Designing a minibinder against a HicB-like antitoxin

The chemical problem at this site is to cover greasy side chains and pair with an exposed strand edge while coping with the acidic groups scattered around them. Burying a hydrocarbon surface is generally favorable, but stripping water from a carboxylate or a backbone amide is costly unless the binder supplies a partner. The target is a bacterial protein containing a HicB-like antitoxin domain, and the binder is a 71-residue minibinder. All structures and binding outcomes here come from prediction, and none has been measured.

Target sequence: MISSHHEYRGYVFTIEYVTEDPAFVVEFSDFPNIVTSGTTLSEAFQNACEALDLHLESLQKLRKRLPKPKHSLVVHTV

Starting binder sequence: GSEVVRRMVLVVEGERFEVTQIAERRPDGSVRAYVYEVASPHVRATIIYPPTADLRAVERLQRFVWRKAQQ

Predicted structure:
């Protein structure tokens, strides 16, 4: 249930620990169909960056416009 | 380049998922990543792993995505 939020190249993704796998599962807010994971948080973060890079490259190869990020991390100082 | 490696059907919690495994290769021919295009009546997902990832990890991730779609 607890998710952490991350950003790469302006695109936000979440990493959630799923006990049933187990795995840290990555979902992208701007690309809800793209998924990856890792066995550690660090691995999941690295896999997320690689997956995003590949997906954006794929869109560019099809001459599609990259979607503007519609989600951002809001950092609040308390 | 993209190259289809294989097509398979996975059954996860009673639902059939059509999976196409695609190798994304660098210019030197090495595999950069495997891309799994997953489809069922309920779920469409693209799962991307480095070439060293265990295939069973893909099945576990697929089940997770399926369960979230049911919520």
């Amino acid at each position: 249930m607890i998710s952490s939020h991350h950003e790469y190249r302006g695109y936000v993704f979440t990493i959630e620990y799923v006990t049933e796998d187990p795995a840290f599962v990555v979902e992208f807010s701007d690309f809800p169909n793209i998924v990856t994971s890792g066995t550690t948080l660090s691995e999941a973060f690295q896999n997320a960056c690689e997956a995003l890079d590949l997906h954006l490259e794929s869109l560019q190869k099809l001459r599609k416009r990259l979607p503007k990020p519609k989600h951002s991390l809001v950092v609040h100082t308390v | 380049g993209s190259e289809v490696v294989r097509r398979m059907v996975l059954v996860v919690e009673g639902e059939r998922f059509e999976v196409t495994q695609i190798a994304e290769r660098r210019p030197d021919g090495s595999v950069r990543a495997y891309v799994y295009e997953v489809a069922s009546p309920h779920v469409r997902a693209t799962i991307i792993y480095p070439p060293t990832a265990d295939l069973r990890a893909v099945e576990r991730l697929q089940r997770f995505v399926w369960r979230k779609a049911q919520q």

In the starting model, the binder's fourth strand runs alongside the target's strand edge, with Thr46 and Ile48 hydrogen bonding to the backbone around target Val35. To one side, binder Glu24 and Arg32 meet a target helix at Leu54. To the other, the binder's helix lies across the target's sheet, where binder Leu61 and Phe64 cover valines and binder Lys68 pairs with target Glu27. Each candidate below carries one or more replacements in the binder and is compared with the incumbent, the best design up to that point.

The Arg67His candidate looks like a step backward in predicted binding. Arg67 sits on the binder's helix and only grazes target Val18, Glu20 and Asp21. The histidine variant cannot be placed on the target with confidence. Such faint contacts explain little, though a long cation may suit this acidic neighborhood better than a short, mostly neutral ring.

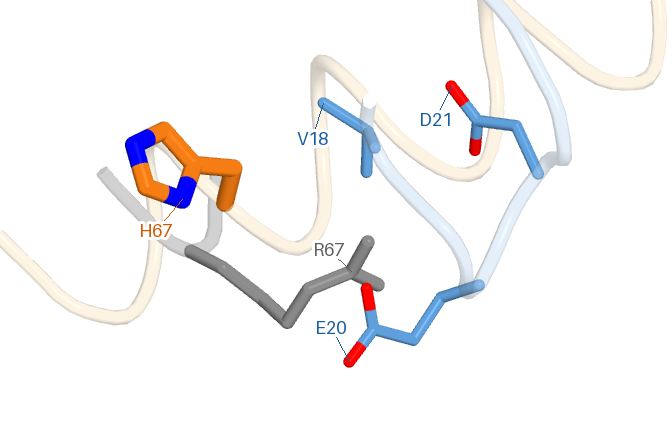
Arg67His near target Val18, Glu20 and Asp21, with the old side chain in gray, the new one in orange and target residues in blue. Dashes in these pictures mark polar contacts in a single prediction; the text goes by what most predictions agree on, which may be fewer bonds.

With Arg32Gln, predicted binding deteriorates relative to the incumbent. From the binder's third strand, Arg32 lies against target Leu54 and forms a salt bridge with target Glu57. No reliable arrangement emerges for the variant. Glutamine is shorter and uncharged, so the loss of the ion pair is a plausible cause.

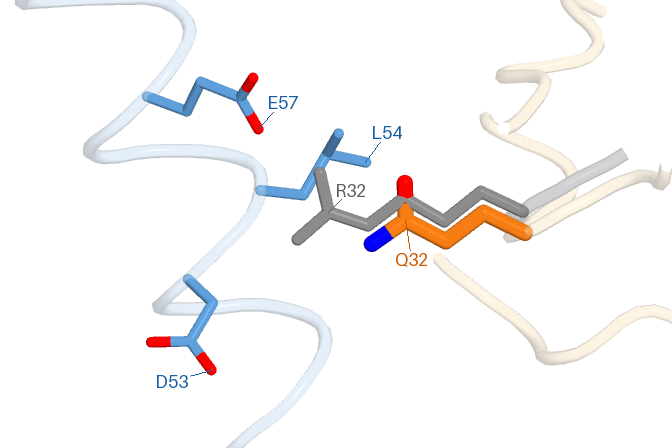
Arg32Gln beside target Asp53, Leu54 and Glu57.

With Ala33Gln, the binder is expected to hold the target less firmly. Ala33, on the same strand, just brushes target Leu54, and the variant's placement is uncertain. There may be little room here for a larger side chain, although the contacts do not show this.

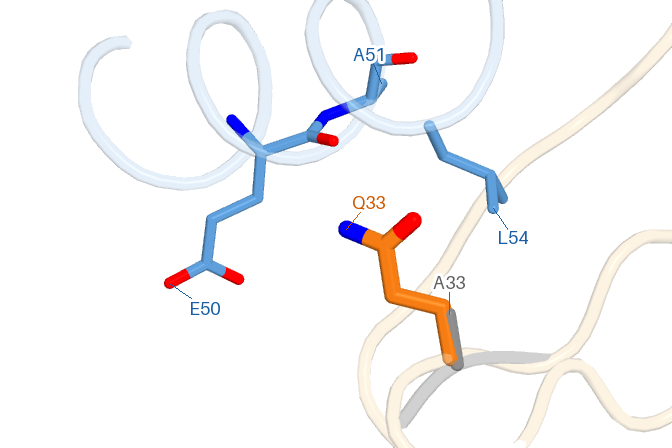
Ala33Gln near target Glu50, Ala51 and Leu54.

Ala33Phe+Phe64Glu produces much looser predicted binding than the incumbent. The first replacement puts a bulky ring where alanine scarcely meets target Leu54. The second exchanges the helix's aromatic cover for target Val18 and Val25 for a carboxylate, on a face that is already acidic. Either could be harmful, but with both made together and no dependable model of the complex, the blame cannot be divided.

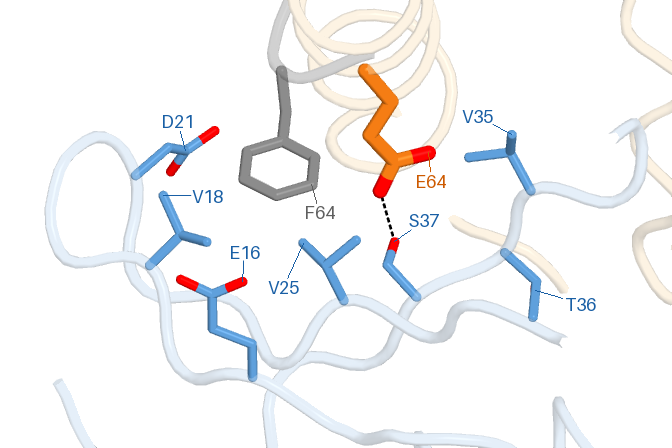
The Phe64Glu replacement among target Glu16, Val18, Asp21, Val25 and Val35.

The Ile48Thr candidate is predicted to bind far less tightly than the incumbent. The backbone of binder Ile48 hydrogen bonds to target Val35 and Thr36, while its side chain rests against target Ala51 and Leu54. The variant has no well-defined position on the target. Threonine keeps the branched shape that suits a strand, but it is smaller and more polar, which probably makes it a poor filler for this nonpolar spot.

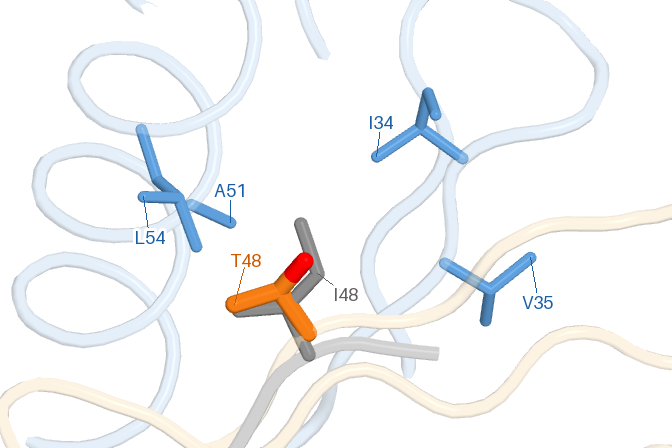
Ile48Thr, with the variant laid onto the earlier design's pose, beside target Ile34, Val35, Ala51 and Leu54.

In terms of predicted binding, the Phe64Tyr candidate is improved. The ring still covers target Val18 and Val25, and the added hydroxyl hydrogen bonds to target Glu16 and Glu27. In this setting tyrosine appears to serve both the greasy patch and its acidic rim. This candidate becomes the incumbent.

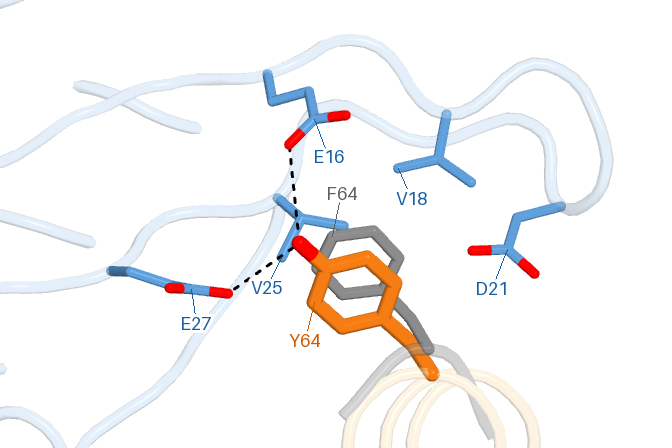
Phe64Tyr with target Glu16, Val18, Val25 and Glu27.

The Arg60His candidate looks like a setback for modelled affinity. Arg60, on the binder's helix, leans on Asp21 in a target loop. Histidine keeps that contact and adds a hydrogen bond to the backbone of Asp21, so the contacts alone do not account for the decline. Giving up a positive charge beside an acidic loop may cost more than the new bond returns. Arg60 stays.

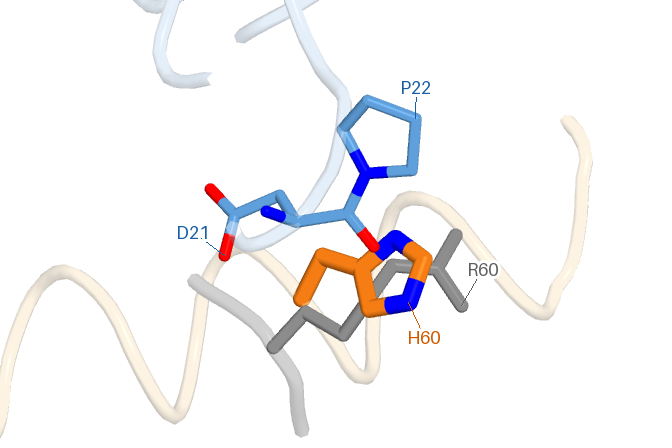
Arg60His next to target Asp21 and Pro22.

With Tyr49His, computed binding improves over the incumbent. Tyr49, on the binder's fourth strand, lies against target Ser37 and hydrogen bonds to it. Histidine bonds to both the side chain and the backbone of that serine. Elsewhere, binder Arg63 gains contact and a salt bridge with target Asp21, and binder Tyr64 settles against target Glu27. A smaller residue at 49 may let the whole binder seat better. His49 is carried forward along with Tyr64.

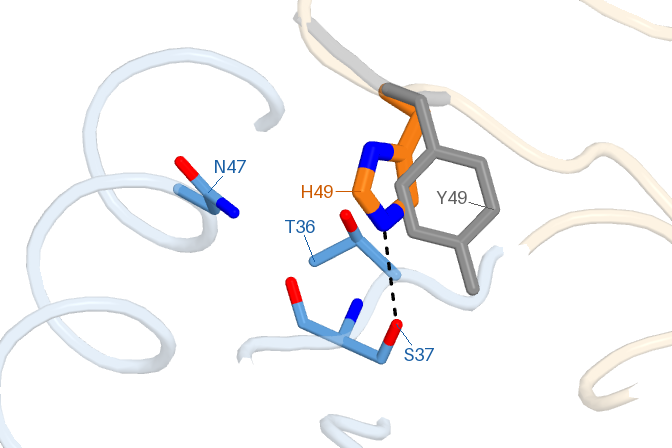
Tyr49His beside target Thr36, Ser37 and Asn47.

With Ile48Val, the binder is predicted to grip the target less firmly. In the incumbent, Ile48 touches target Ile34 and Ala51. Valine preserves the backbone hydrogen bonds and the Ala51 contact but no longer reaches Ile34, and binder His49 loses its bond to the backbone of target Ser37. Being one carbon shorter seems enough to leave the space underfilled.

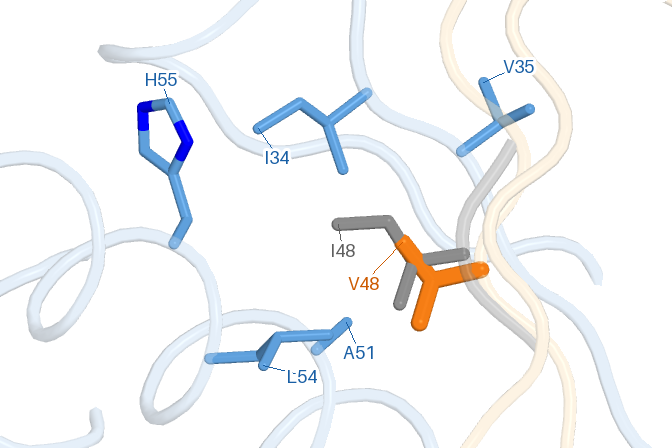
Ile48Val among target Ile34, Val35, Ala51, Leu54 and His55.

Tyr64His, set against the incumbent, gives looser predicted binding. Tyrosine spans target Val18, Val25 and Glu27 and hydrogen bonds to Glu27. Histidine keeps the hydrogen bond, but of the valines it covers only Val25, and binder Arg63 also lies less closely against target Asp21. The likely lesson is that a polar link cannot make up for a smaller, less greasy ring.

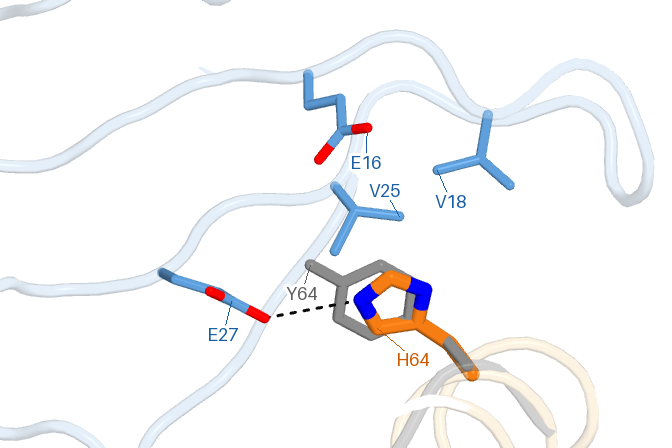
Tyr64His with target Glu16, Val18, Val25 and Glu27.

The Tyr64Phe candidate is modelled as binding more tightly than the incumbent. Phenylalanine gives up the hydrogen bond to target Glu27 yet remains against Val18, Val25 and Glu27. This reverses an earlier gain, and the contacts do not fully explain why. The background now includes His49, and tyrosine's earlier bond to target Glu16 is already gone, so the hydroxyl may no longer repay the cost of shedding its water. The new incumbent has Phe64 and His49.

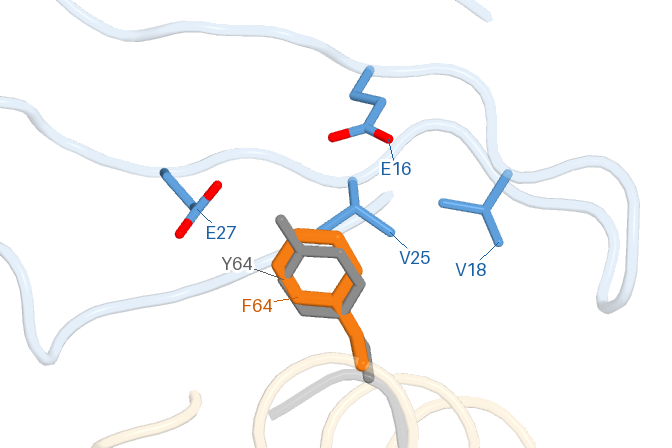
Tyr64Phe with target Glu16, Val18, Val25 and Glu27.

For Arg60Tyr, predicted binding is severely impaired. Arg60 now touches both Asp21 and Ala23 of the target, whereas tyrosine meets only Asp21. That loss is small for so large a drop. A bulky, rigid, neutral ring may fit poorly against an acidic loop that a flexible arginine can follow.

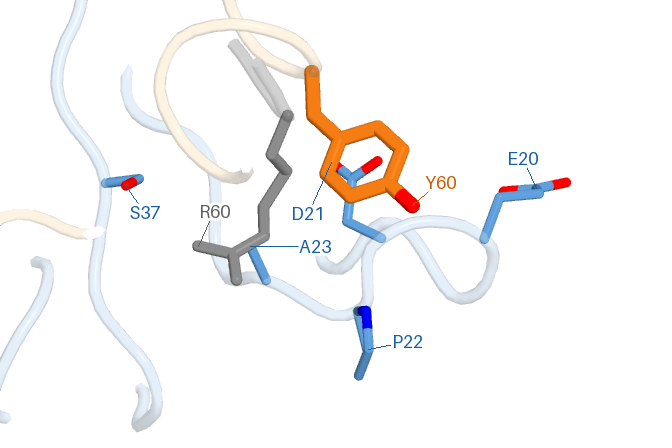
Arg60Tyr near target Glu20, Asp21, Pro22, Ala23 and Ser37.

The Ile48Phe candidate looks like a large step backward in predicted affinity. The backbone hydrogen bonds survive, and the ring spreads over target Thr36, Asn47, Glu50, Ala51 and Leu54. However, it abandons target Ile34, and binder His49 loses its hydrogen bonds to target Ser37. The ring is probably too big for isoleucine's space and disturbs its neighbor, so touching more of the target brings no benefit.

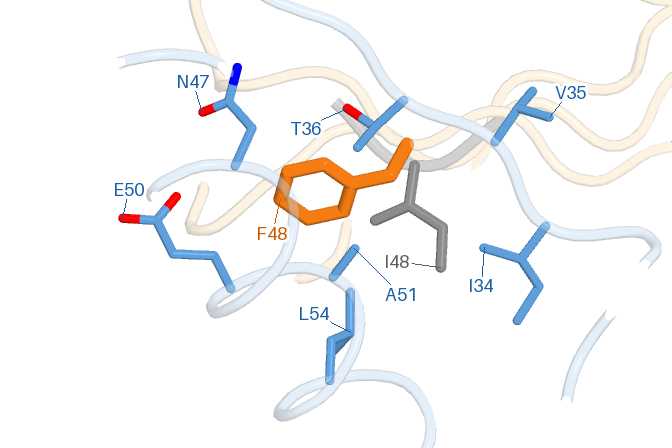
Ile48Phe among target Ile34, Thr36, Asn47, Glu50, Ala51 and Leu54.

With Ile47Trp, expected binding falls sharply. Ile47 lies in the binder's pairing strand with its side chain against target Val35. The prediction does not settle on a trustworthy complex for the variant. Tryptophan may be too large to fit here without prying the paired strands apart.

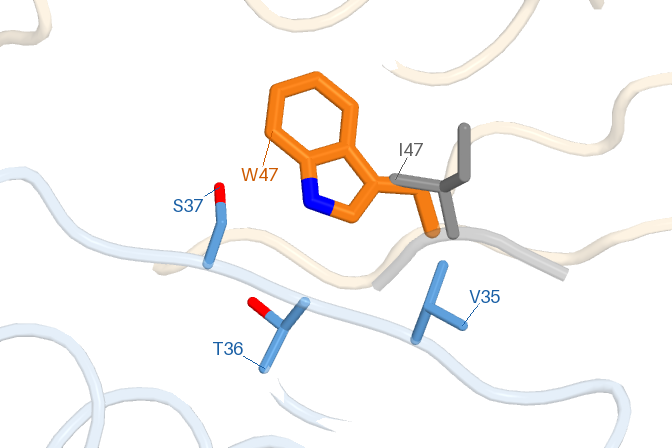
Ile47Trp beside target Val35, Thr36 and Ser37.

With Ile48Tyr, the binder's computed hold on the target weakens. Tyrosine retains the backbone bonds and the contacts with target Ile34 and Ala51, reaches Leu54 and His55, and hydrogen bonds to His55. Binder Arg32 also gains contact with target Glu50. Against this, binder Thr46 parts from target Ile34, and His49 again loses its bonds to Ser37. The His55 bond may be why tyrosine does less harm than phenylalanine, but both rings appear to unsettle the strand. Ile48 stays.

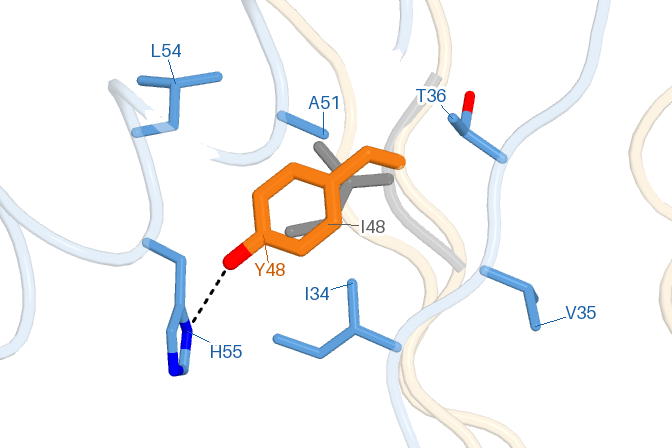
Ile48Tyr among target Ile34, Val35, Ala51, Leu54 and His55.

Glu24Tyr+His49Leu produces tighter predicted binding than the incumbent. On the binder's second strand, position 24 touches target Leu54 both before and after, but now offers an aromatic ring in place of a carboxylate. At 49, leucine forfeits the hydrogen bonds to target Ser37 and only skims Thr36 and Ser37. Tyrosine may be a better neighbor for a leucine on an acidic helix, but neither replacement is tested alone, so neither can take the credit. The result does suggest that bonding from 49 to Ser37 is dispensable. Both replacements are carried forward.

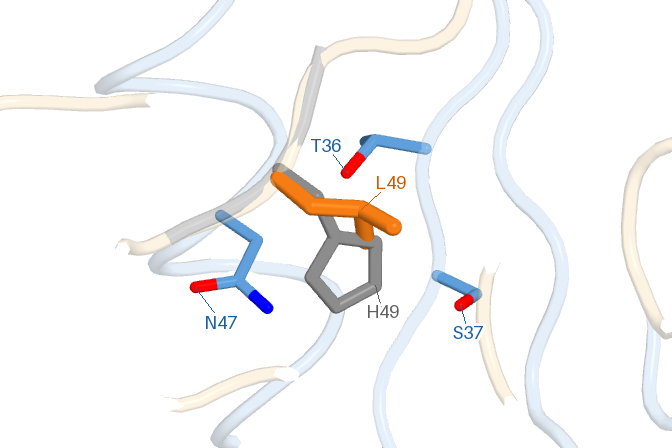
The His49Leu replacement beside target Thr36, Ser37 and Asn47.

In this new background, the Arg60His candidate is predicted to bind about as tightly as the incumbent. Arg60 here lies against target Asp21 and hydrogen bonds to its backbone. Histidine drops that bond, touches Asp21, Ala23 and Ser37, and hydrogen bonds to Ser37. With leucine at 49, the serine is free to take a new partner, which may be why a replacement that hurt earlier is now neutral. The incumbent keeps Arg60.

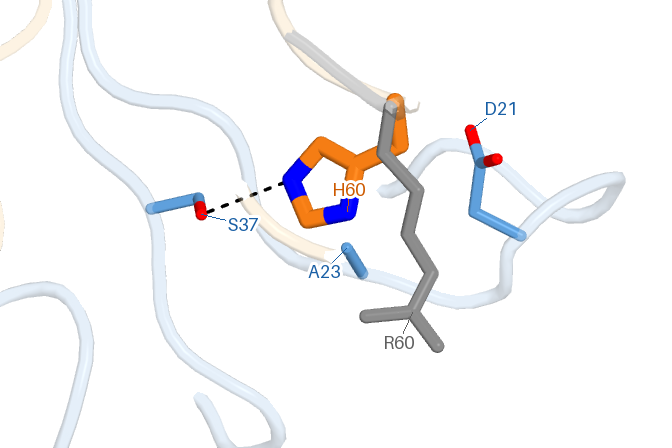
Arg60His with target Asp21, Ala23 and Ser37.

The best design overall is the Glu24Tyr+His49Leu candidate, which differs from the start by Glu24Tyr+Tyr49Leu, position 64 having returned to phenylalanine. It is predicted to bind far better than the starting design, and its interface is modelled with confidence.

Final binder sequence: GSEVVRRMVLVVEGERFEVTQIAYRRPDGSVRAYVYEVASPHVRATIILPPTADLRAVERLQRFVWRKAQQ

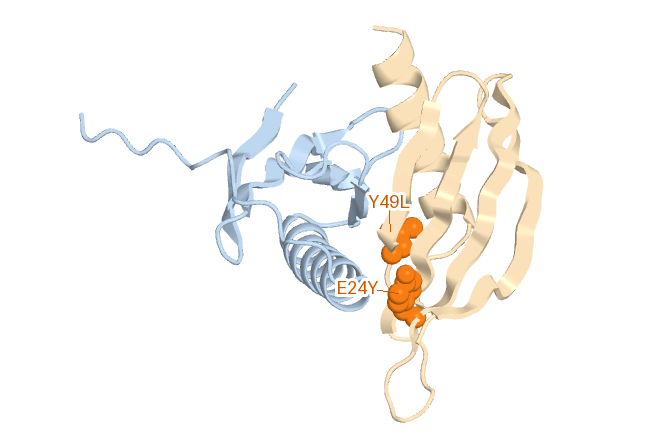
The whole final complex, with the target in pale blue, the binder in pale orange and the side chains that differ from the start as orange spheres.

For this target, the predictions favor a binder strand that pairs, through positions 46 and 48, with the target backbone at Asn33, Val35 and Thr36. Binder position 48 does best with isoleucine, fitted against target Ile34 and Ala51, while smaller, more polar and aromatic alternatives all fare worse. Isoleucine is also preferred to tryptophan at 47, and alanine to glutamine at 33. On the binder's helix, Leu61 and Val65 cover target Val35, and position 64 needs a six-membered aromatic ring over target Val18 and Val25, with the value of a hydroxyl depending on context.

Around this core, the models favor positive side chains facing the target's acids: binder Arg32 with Glu57, Arg63 with Asp21 and Lys68 with Glu27, though only the first is tested directly. Arginine is also the safest choice at 60 and 67, and Tyr24 and Leu49 are favored as a pair. The things to avoid are bulky rings at 47, 48 and 60, the loss of these positive charges, and replacements that add a hydrogen bond or extra contact at the expense of a close nonpolar fit.